The target, a bacterial DUF7674 domain-containing protein, had this sequence: MIEASRMIPLLVEASPSFAGTWEEFQAEYADDPPIPYYIVLGSFARHLCDLLATGDHATLRRVFSVVERLHLEGDSFVQEAATVGLLEDLQNANMHGPGTSPDRFEPFLLPESARWWKKLHGFWREDRPLADD

The starting design was an 85-residue minibinder: MEEEIREFLEELEEVVEAYREGKITKKKAYRALVEILAALFPRFFDFLHFKPFYKKVKNGEFIDDVDKLAEETEELVKAIRERLS

Predicted complex (target, then binder):
């Protein structure tokens, strides 16, 4: 079971270039926990958009392998954060510059991530509750 | 479910109060409110009524106006409590 304290470290292992940003969050909240994981994941989503724009597909594949593990092996907080904190932000057009778009992430989604990606579209486009089957 | 929602409402009120009493900074209040609101909205069964506010939150529309975020959060808390009554 992957706990919240392991979520960001695993993502940094897949994309070491995020390590500096993660260290800044840890330092800022060292005397004032808890770390705001949804804010950190928003920053990571921007990082993924940068990787997409520069064509670093190998790093993206490693990251989405970790994201799939978060969906499958995470505790309830981690599973929800993977969907609401990360995938939802990647779908937000405001996260993307002129060189990227949300649909450009679709080839990297593994099966459980793809399932929640579709559920997020249902939530935003068709007003369906965001719930597991 | 109802008890879980009430717990989130209490957390939101605590952050707003701490912010207005000067016990936390604007930056930390913003981040805490966004965090709790993101966790709350998937759980609220009448989400369609509050979806416009949630969209503003997710789009970052309050990053430079934390006072307004706190005000709208209080209105949300009141509205949800009235529905749970």
């Amino acid at each position: 079971m992957i706990e919240a304290s392991r979520m960001i470290p695993l993502l940094v292992e897949a994309s070491p270039s995020f390590a500096g940003t993660w260290e800044e969050f840890q330092a800022e909240y060292a005397d004032d926990p808890p770390i705001p994981y949804y804010i950190v994941l928003g920053s990571f989503a921007r990082h993924l958009c940068d990787l997409l724009a520069t064509g670093d597909h190998a790093t993206l594949r490693r990251v989405f392998s970790v994201v799939e593990r978060l969906h499958l092996e995470g505790d309830s907080f981690v599973q929800e954060a993977a969907t609401v904190g990360l995938l939802e932000d990647l779908q937000n057009a405001n996260m993307h510059g002129p060189g990227t778009s949300p649909d450009r992430f679709e080839p990297f989604l593994l099966p459980e991530s793809a399932r929640w990606w579709k559920k997020l579209h249902g939530f935003w486009r068709e007003d369906r509750p965001l719930a597991d089957d | 479910m109802e008890e879980e929602i009430r717990e989130f409402l209490e957390e939101l009120e605590e952050v707003v109060e701490a912010y207005r009493e000067g016990k936390i900074t604007k930056k930390k209040a913003y981040r805490a409110l966004v965090e709790i609101l993101a966790a709350l909205f998937p759980r609220f069964f009448d989400f369609l009524h509050f979806k416009p506010f949630y969209k503003k939150v997710k789009n970052g529309e309050f990053i430079d106006d934390v006072d307004k975020l706190a005000e709208e959060t209080e209105e949300l808390v009141k509205a949800i409590r009235e529905r749970l009554s």

The site combined nonpolar target residues, including Tyr38, Ile39, Val84, Phe123 and Trp124, with the acidic Glu28, Asp32, Glu80, Glu88, Asp89 and Asp127. Helix 2 of the binder lay along the target's stretch from Glu28 to Ile39 and reached Glu80. The binder's following loop and helix 3 covered the region around target Glu88 and Trp124.

All structures and binding outcomes described here came from computation, and none was measured. Each variant carried one binder mutation and was compared with the baseline, the best design up to that point.

## Variant 1: Pro42Glu

Pro42Glu was predicted to be strongly deleterious. In the starting design, this helix 2 proline only grazed target Val84 and Leu130, yet with glutamate the binder could not be placed reliably on the target. A charged group was probably poorly suited to these nonpolar neighbors. The starting design remained the baseline.

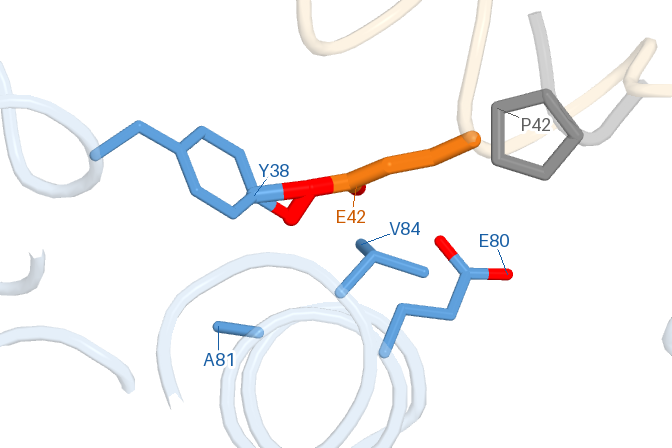
Pro42Glu, with the old side chain in gray, the new one in orange, and target Tyr38, Glu80, Ala81 and Val84 in blue. Only one of the repeated predictions is pictured each time, with dashes for its possible hydrogen bonds; the text follows the consensus of the predictions, so the two can differ.

## Variant 2: Glu35Asn

The helix 2 mutation Glu35Asn was computed to be highly favorable. Both side chains rested against target Pro36 and Tyr38 and hydrogen-bonded to the backbone of Tyr37 and Tyr38, so local contacts did not explain the gain. A shorter, neutral amide may have suited this acidic target better. Elsewhere, binder Pro42 now packed against target Val84, and binder Lys58 gained a salt bridge to target Glu88. This variant became the baseline.

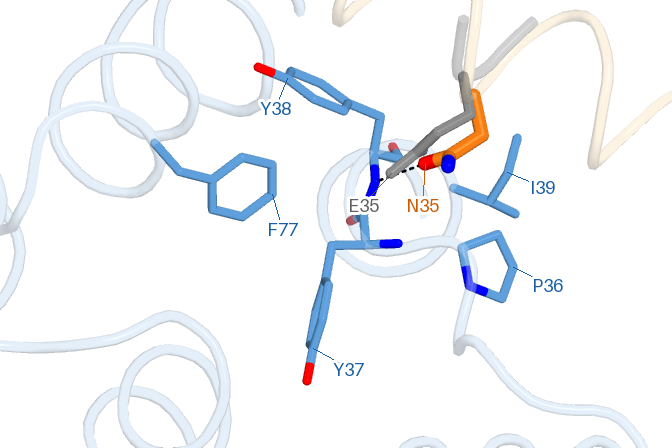
Glu35Asn beside target Pro36, Tyr37, Tyr38, Ile39 and Phe77.

## Variant 3: Lys27Ala

Lys27Ala was computed to be unfavorable. The helix 2 lysine had formed a salt bridge with target Glu28, whereas alanine made no lasting contact. Loss of that charge pair was the likely cost, and lysine was retained.

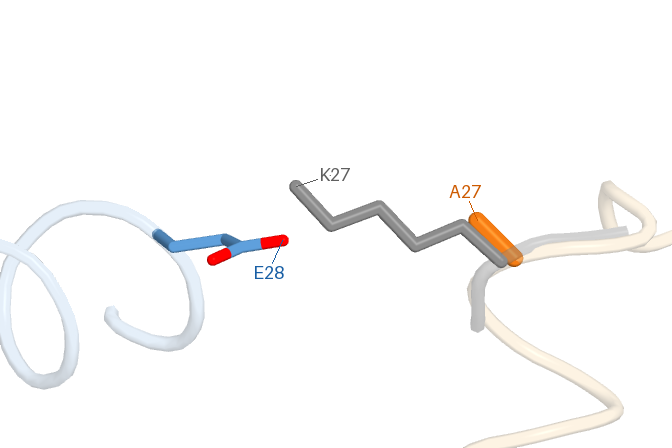
Lys27Ala with target Glu28.

## Variant 4: Lys28Val

At the next position in helix 2, Lys28Val was predicted to be severely deleterious. Lysine had lain against target Tyr29 and paired with Asp32. Valine, short and uncharged, could not supply such a salt bridge, which may explain why no dependable binding mode emerged. The baseline was unchanged.

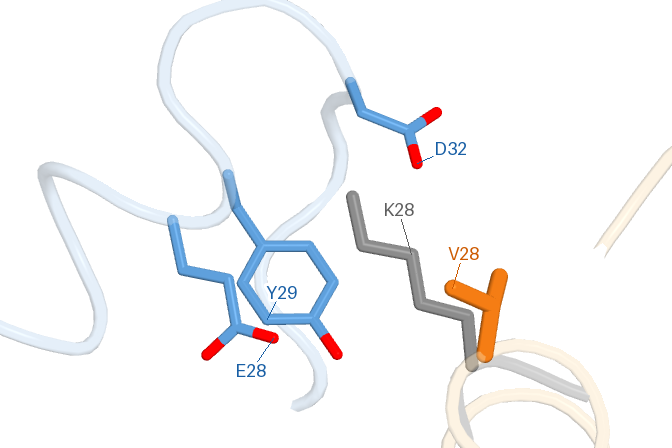
Lys28Val laid onto the baseline's pose, with target Glu28, Tyr29 and Asp32.

## Variant 5: Ala39Tyr

The computed effect of Ala39Tyr, also in helix 2, was unfavorable. Alanine had just brushed target Tyr38, while tyrosine packed against both Tyr38 and Phe77. However, binder Asn35 lost its own packing against target Tyr38, suggesting that the large ring gained contact at a neighbor's expense. Alanine stayed.

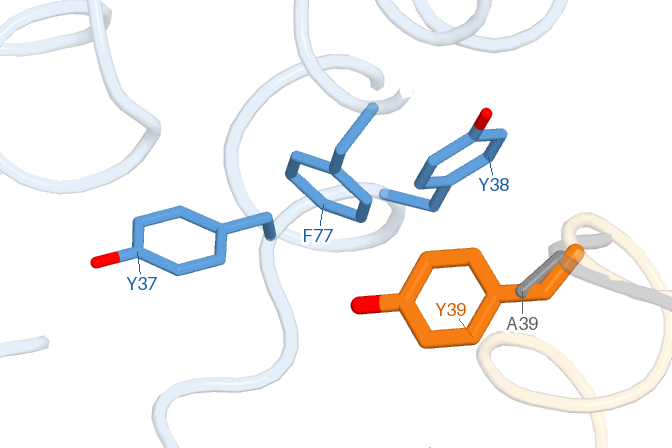
Ala39Tyr near target Tyr37, Tyr38 and Phe77.

## Variant 6: Lys28Glu

The charge reversal Lys28Glu was computed to be highly unfavorable and was set aside. It put an acid where lysine had met target Tyr29 and Asp32, and no reliable complex resulted. Repulsion may have contributed, but neutral valine had also fared badly, so loss of the lysine's interactions was the simpler explanation.

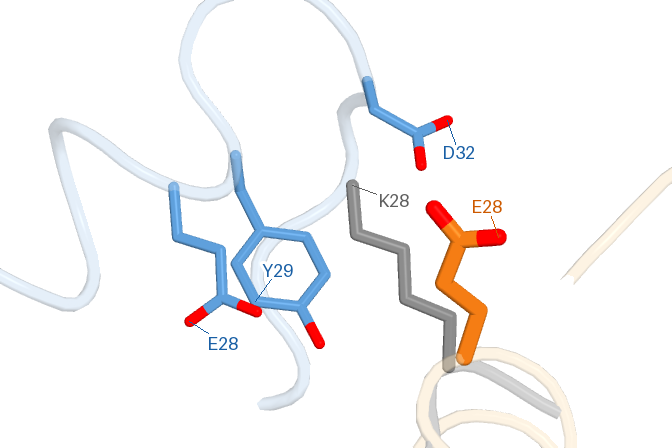
Lys28Glu superimposed on the baseline's pose, beside target Glu28, Tyr29 and Asp32.

## Variant 7: Pro42Arg

For Pro42Arg, the prediction was strongly deleterious. The baseline proline sat against target Val84, whereas arginine left the binder's placement uncertain. Since glutamate had behaved similarly, the position appeared intolerant of long, charged side chains of either sign. The mutation was dropped.

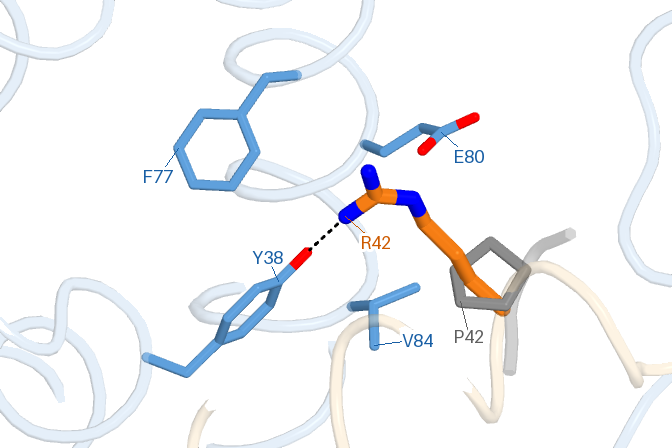
Pro42Arg among target Tyr38, Phe77, Glu80 and Val84.

## Variant 8: Asn59Gly

In helix 3, Asn59Gly was predicted to be deleterious. Asparagine had hydrogen-bonded to target Asn92, and glycine instead bonded through its backbone to target Asn94. The exchange apparently did not compensate, and glycine's flexibility may also have loosened the helix. The baseline kept Asn59.

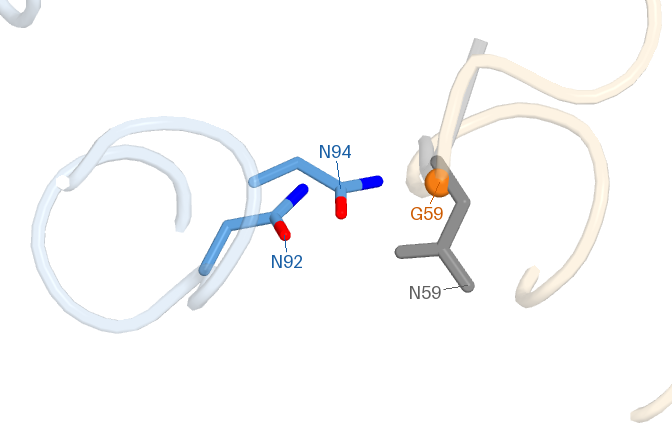
Asn59Gly with target Asn92 and Asn94.

## Variant 9: Lys58Tyr

Lys58Tyr was computed to be very unfavorable. The helix 3 lysine had formed salt bridges with target Glu88 and Asp89 and a hydrogen bond to the Val84 backbone. Tyrosine packed against target Glu88, Asn92 and Trp124 and hydrogen-bonded to the backbone of Glu88 and Asn92. Positive charge seemed to matter more here than added packing, and lysine remained.

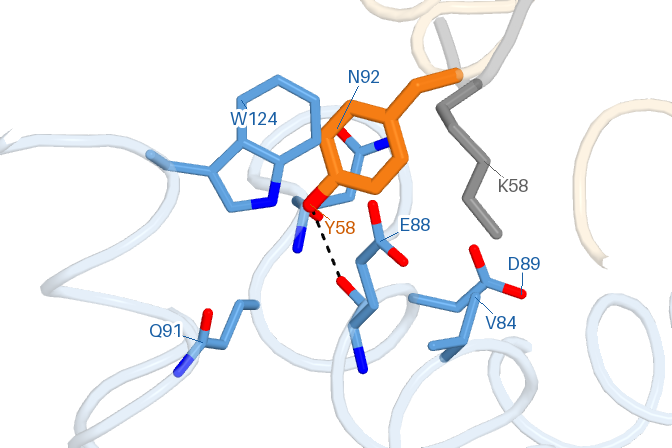
Lys58Tyr amid target Val84, Glu88, Asp89, Gln91, Asn92 and Trp124.

## Variant 10: Tyr54Phe

Removing a hydroxyl from helix 3 through Tyr54Phe was predicted to be severely deleterious. Tyrosine had hydrogen-bonded to target Glu88 and leaned on Trp124. Phenylalanine preserved the ring but gave no convincing bound arrangement, which pointed to the hydrogen bond as an important anchor. Tyrosine was kept.

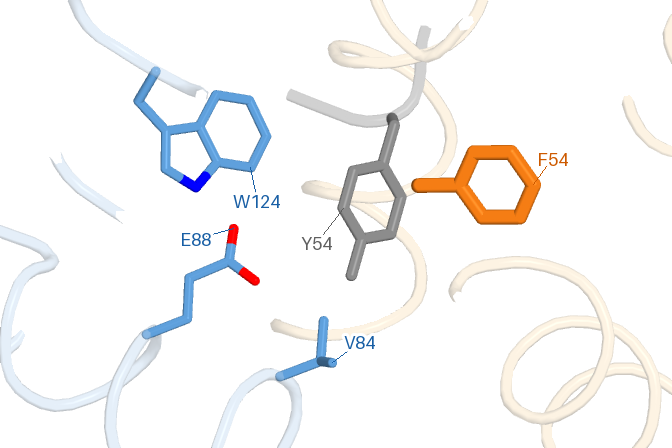
Tyr54Phe beside target Val84, Glu88 and Trp124.

## Variant 11: Ala38Ile

Ala38Ile was predicted to be beneficial and joined Asn35 in the baseline. This helix 2 position packed against the target's Tyr38 both before and after the mutation. No new partner appeared, but the larger hydrocarbon side chain plausibly covered the aromatic ring more fully.

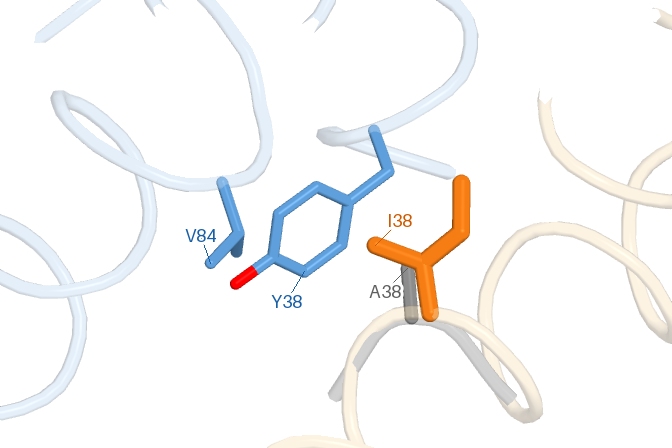
Binder mutation Ala38Ile with target Tyr38 and Val84.

## Variant 12: Lys55Arg

The helix 3 mutation Lys55Arg was predicted to be roughly neutral. Arginine lay against target Trp124 as lysine had, suggesting that either long, basic side chain could serve. The baseline retained lysine.

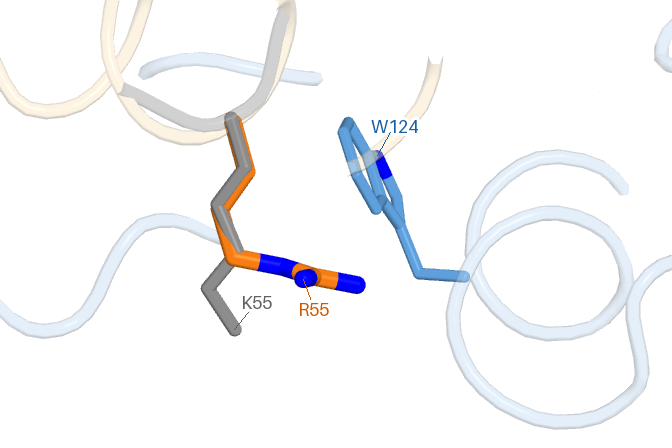
Lys55Arg next to target Trp124.

## Variant 13: Ile38Ser

Ile38Ser was computed to be unfavorable. Serine still touched the target's Tyr38, but a small polar group presumably made a poorer partner for the ring. Together with the alanine comparison, this suggested a preference for nonpolar bulk, and isoleucine was carried forward.

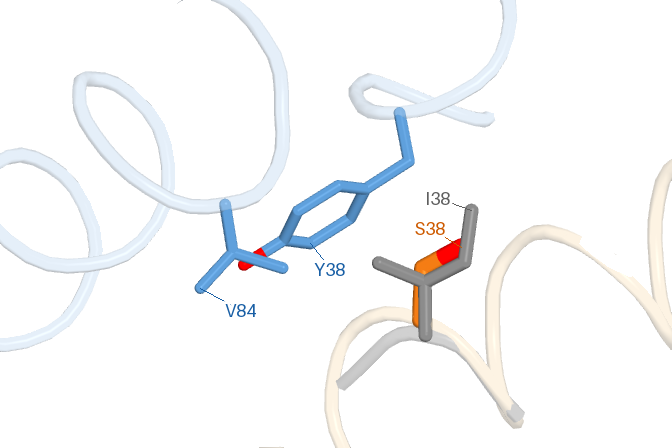
Binder mutation Ile38Ser with target Tyr38 and Val84.

## Variant 14: Lys51Met

A strongly deleterious effect was predicted for Lys51Met in helix 3. Lysine had packed against target Phe123 and Trp124, hydrogen-bonded to their backbone and formed a salt bridge with Asp127. Methionine kept only the Trp124 packing, and binder Lys28 also lost its packing against target Tyr29. A chain of similar length apparently could not replace the charged amino group, so Lys51 stayed.

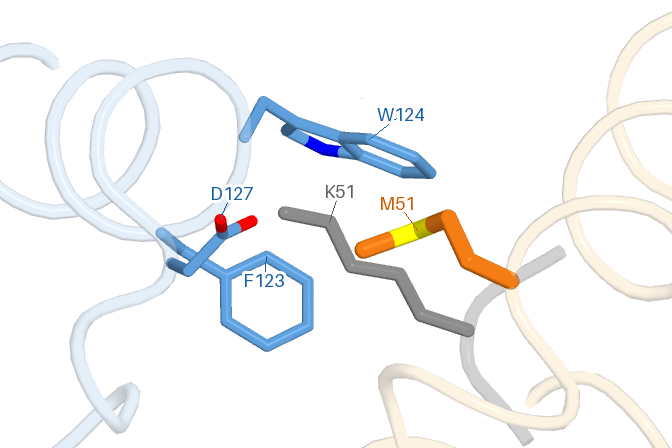
Lys51Met near target Phe123, Trp124 and Asp127.

## Variant 15: Pro42Ala

Pro42Ala was computed to be favorable. Alanine met target Val84 as proline had, but nearby contacts shifted. Binder Arg43 gained packing against target Glu80, and the binder's loop residue Phe45 settled against target Val84 and Phe123, while binder Phe47 lost its Phe123 contact. Alanine may have relieved proline's constraint on helix 2 while remaining small and nonpolar, unlike glutamate or arginine. The mutation entered the baseline.

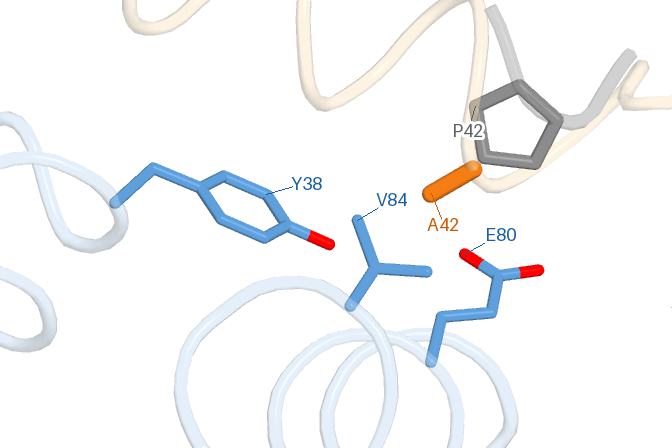
Pro42Ala with target Tyr38, Glu80 and Val84.

## Variant 16: Pro52Val

The prediction for Pro52Val was approximately neutral. Neither residue at this helix 3 position engaged the target consistently. Binder Phe45 lost its packing against target Val84 without evident cost, and the baseline kept proline.

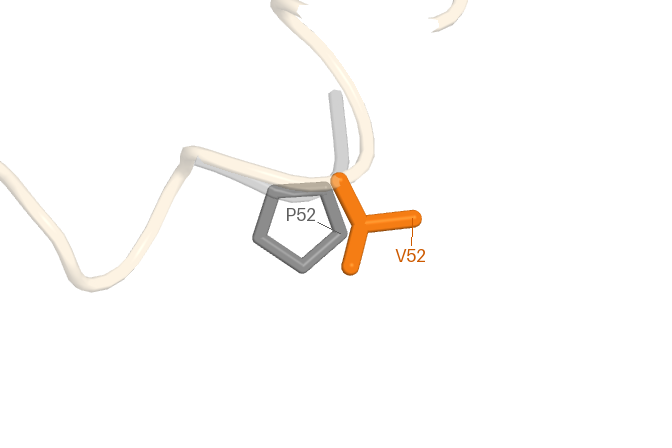
Pro52Val, with no target residue close enough to be drawn.

## The final design and the target's preferences

The best design combined Glu35Asn, Ala38Ile and Pro42Ala and was computed to be far more favorable than the start. Its sequence was: MEEEIREFLEELEEVVEAYREGKITKKKAYRALVNILIALFARFFDFLHFKPFYKKVKNGEFIDDVDKLAEETEELVKAIRERLS

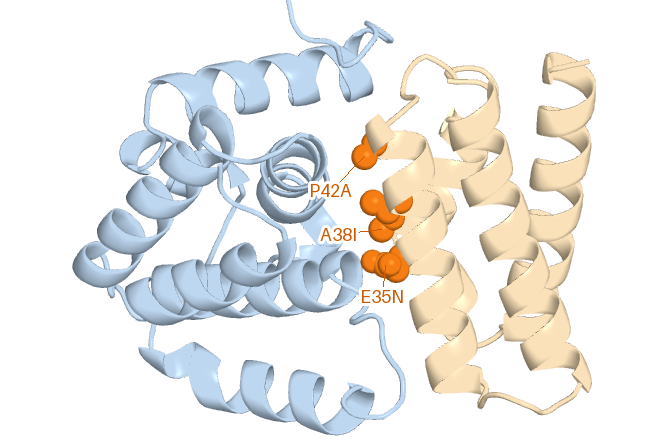
The final complex, with the target in pale blue, the binder in pale orange and the side chains that differ from the start as orange spheres.

Against this target, the predictions favored positive charge opposite the acidic residues: binder Lys27 at target Glu28, Lys28 at Asp32, Lys51 at Asp127, and Lys58 at Glu88 and Asp89. Replacing any of the last three carried a large predicted cost. Neutral hydrogen-bonding side chains were favored too, with binder Asn35 at the backbone of target Tyr37 and Tyr38, binder Tyr54 at target Glu88, and binder Asn59 at target Asn92.

Along binder helix 2, the favored size of nonpolar side chain depended on position: bulky isoleucine at 38, but small alanine at 39 and 42. Binder position 55 accepted lysine or arginine, and position 52 proline or valine. The predictions argued against long charged residues at binder position 42, tyrosine at 39, serine at 38, glycine at 59, removing the hydroxyl at 54, and giving up a salt bridge for extra packing.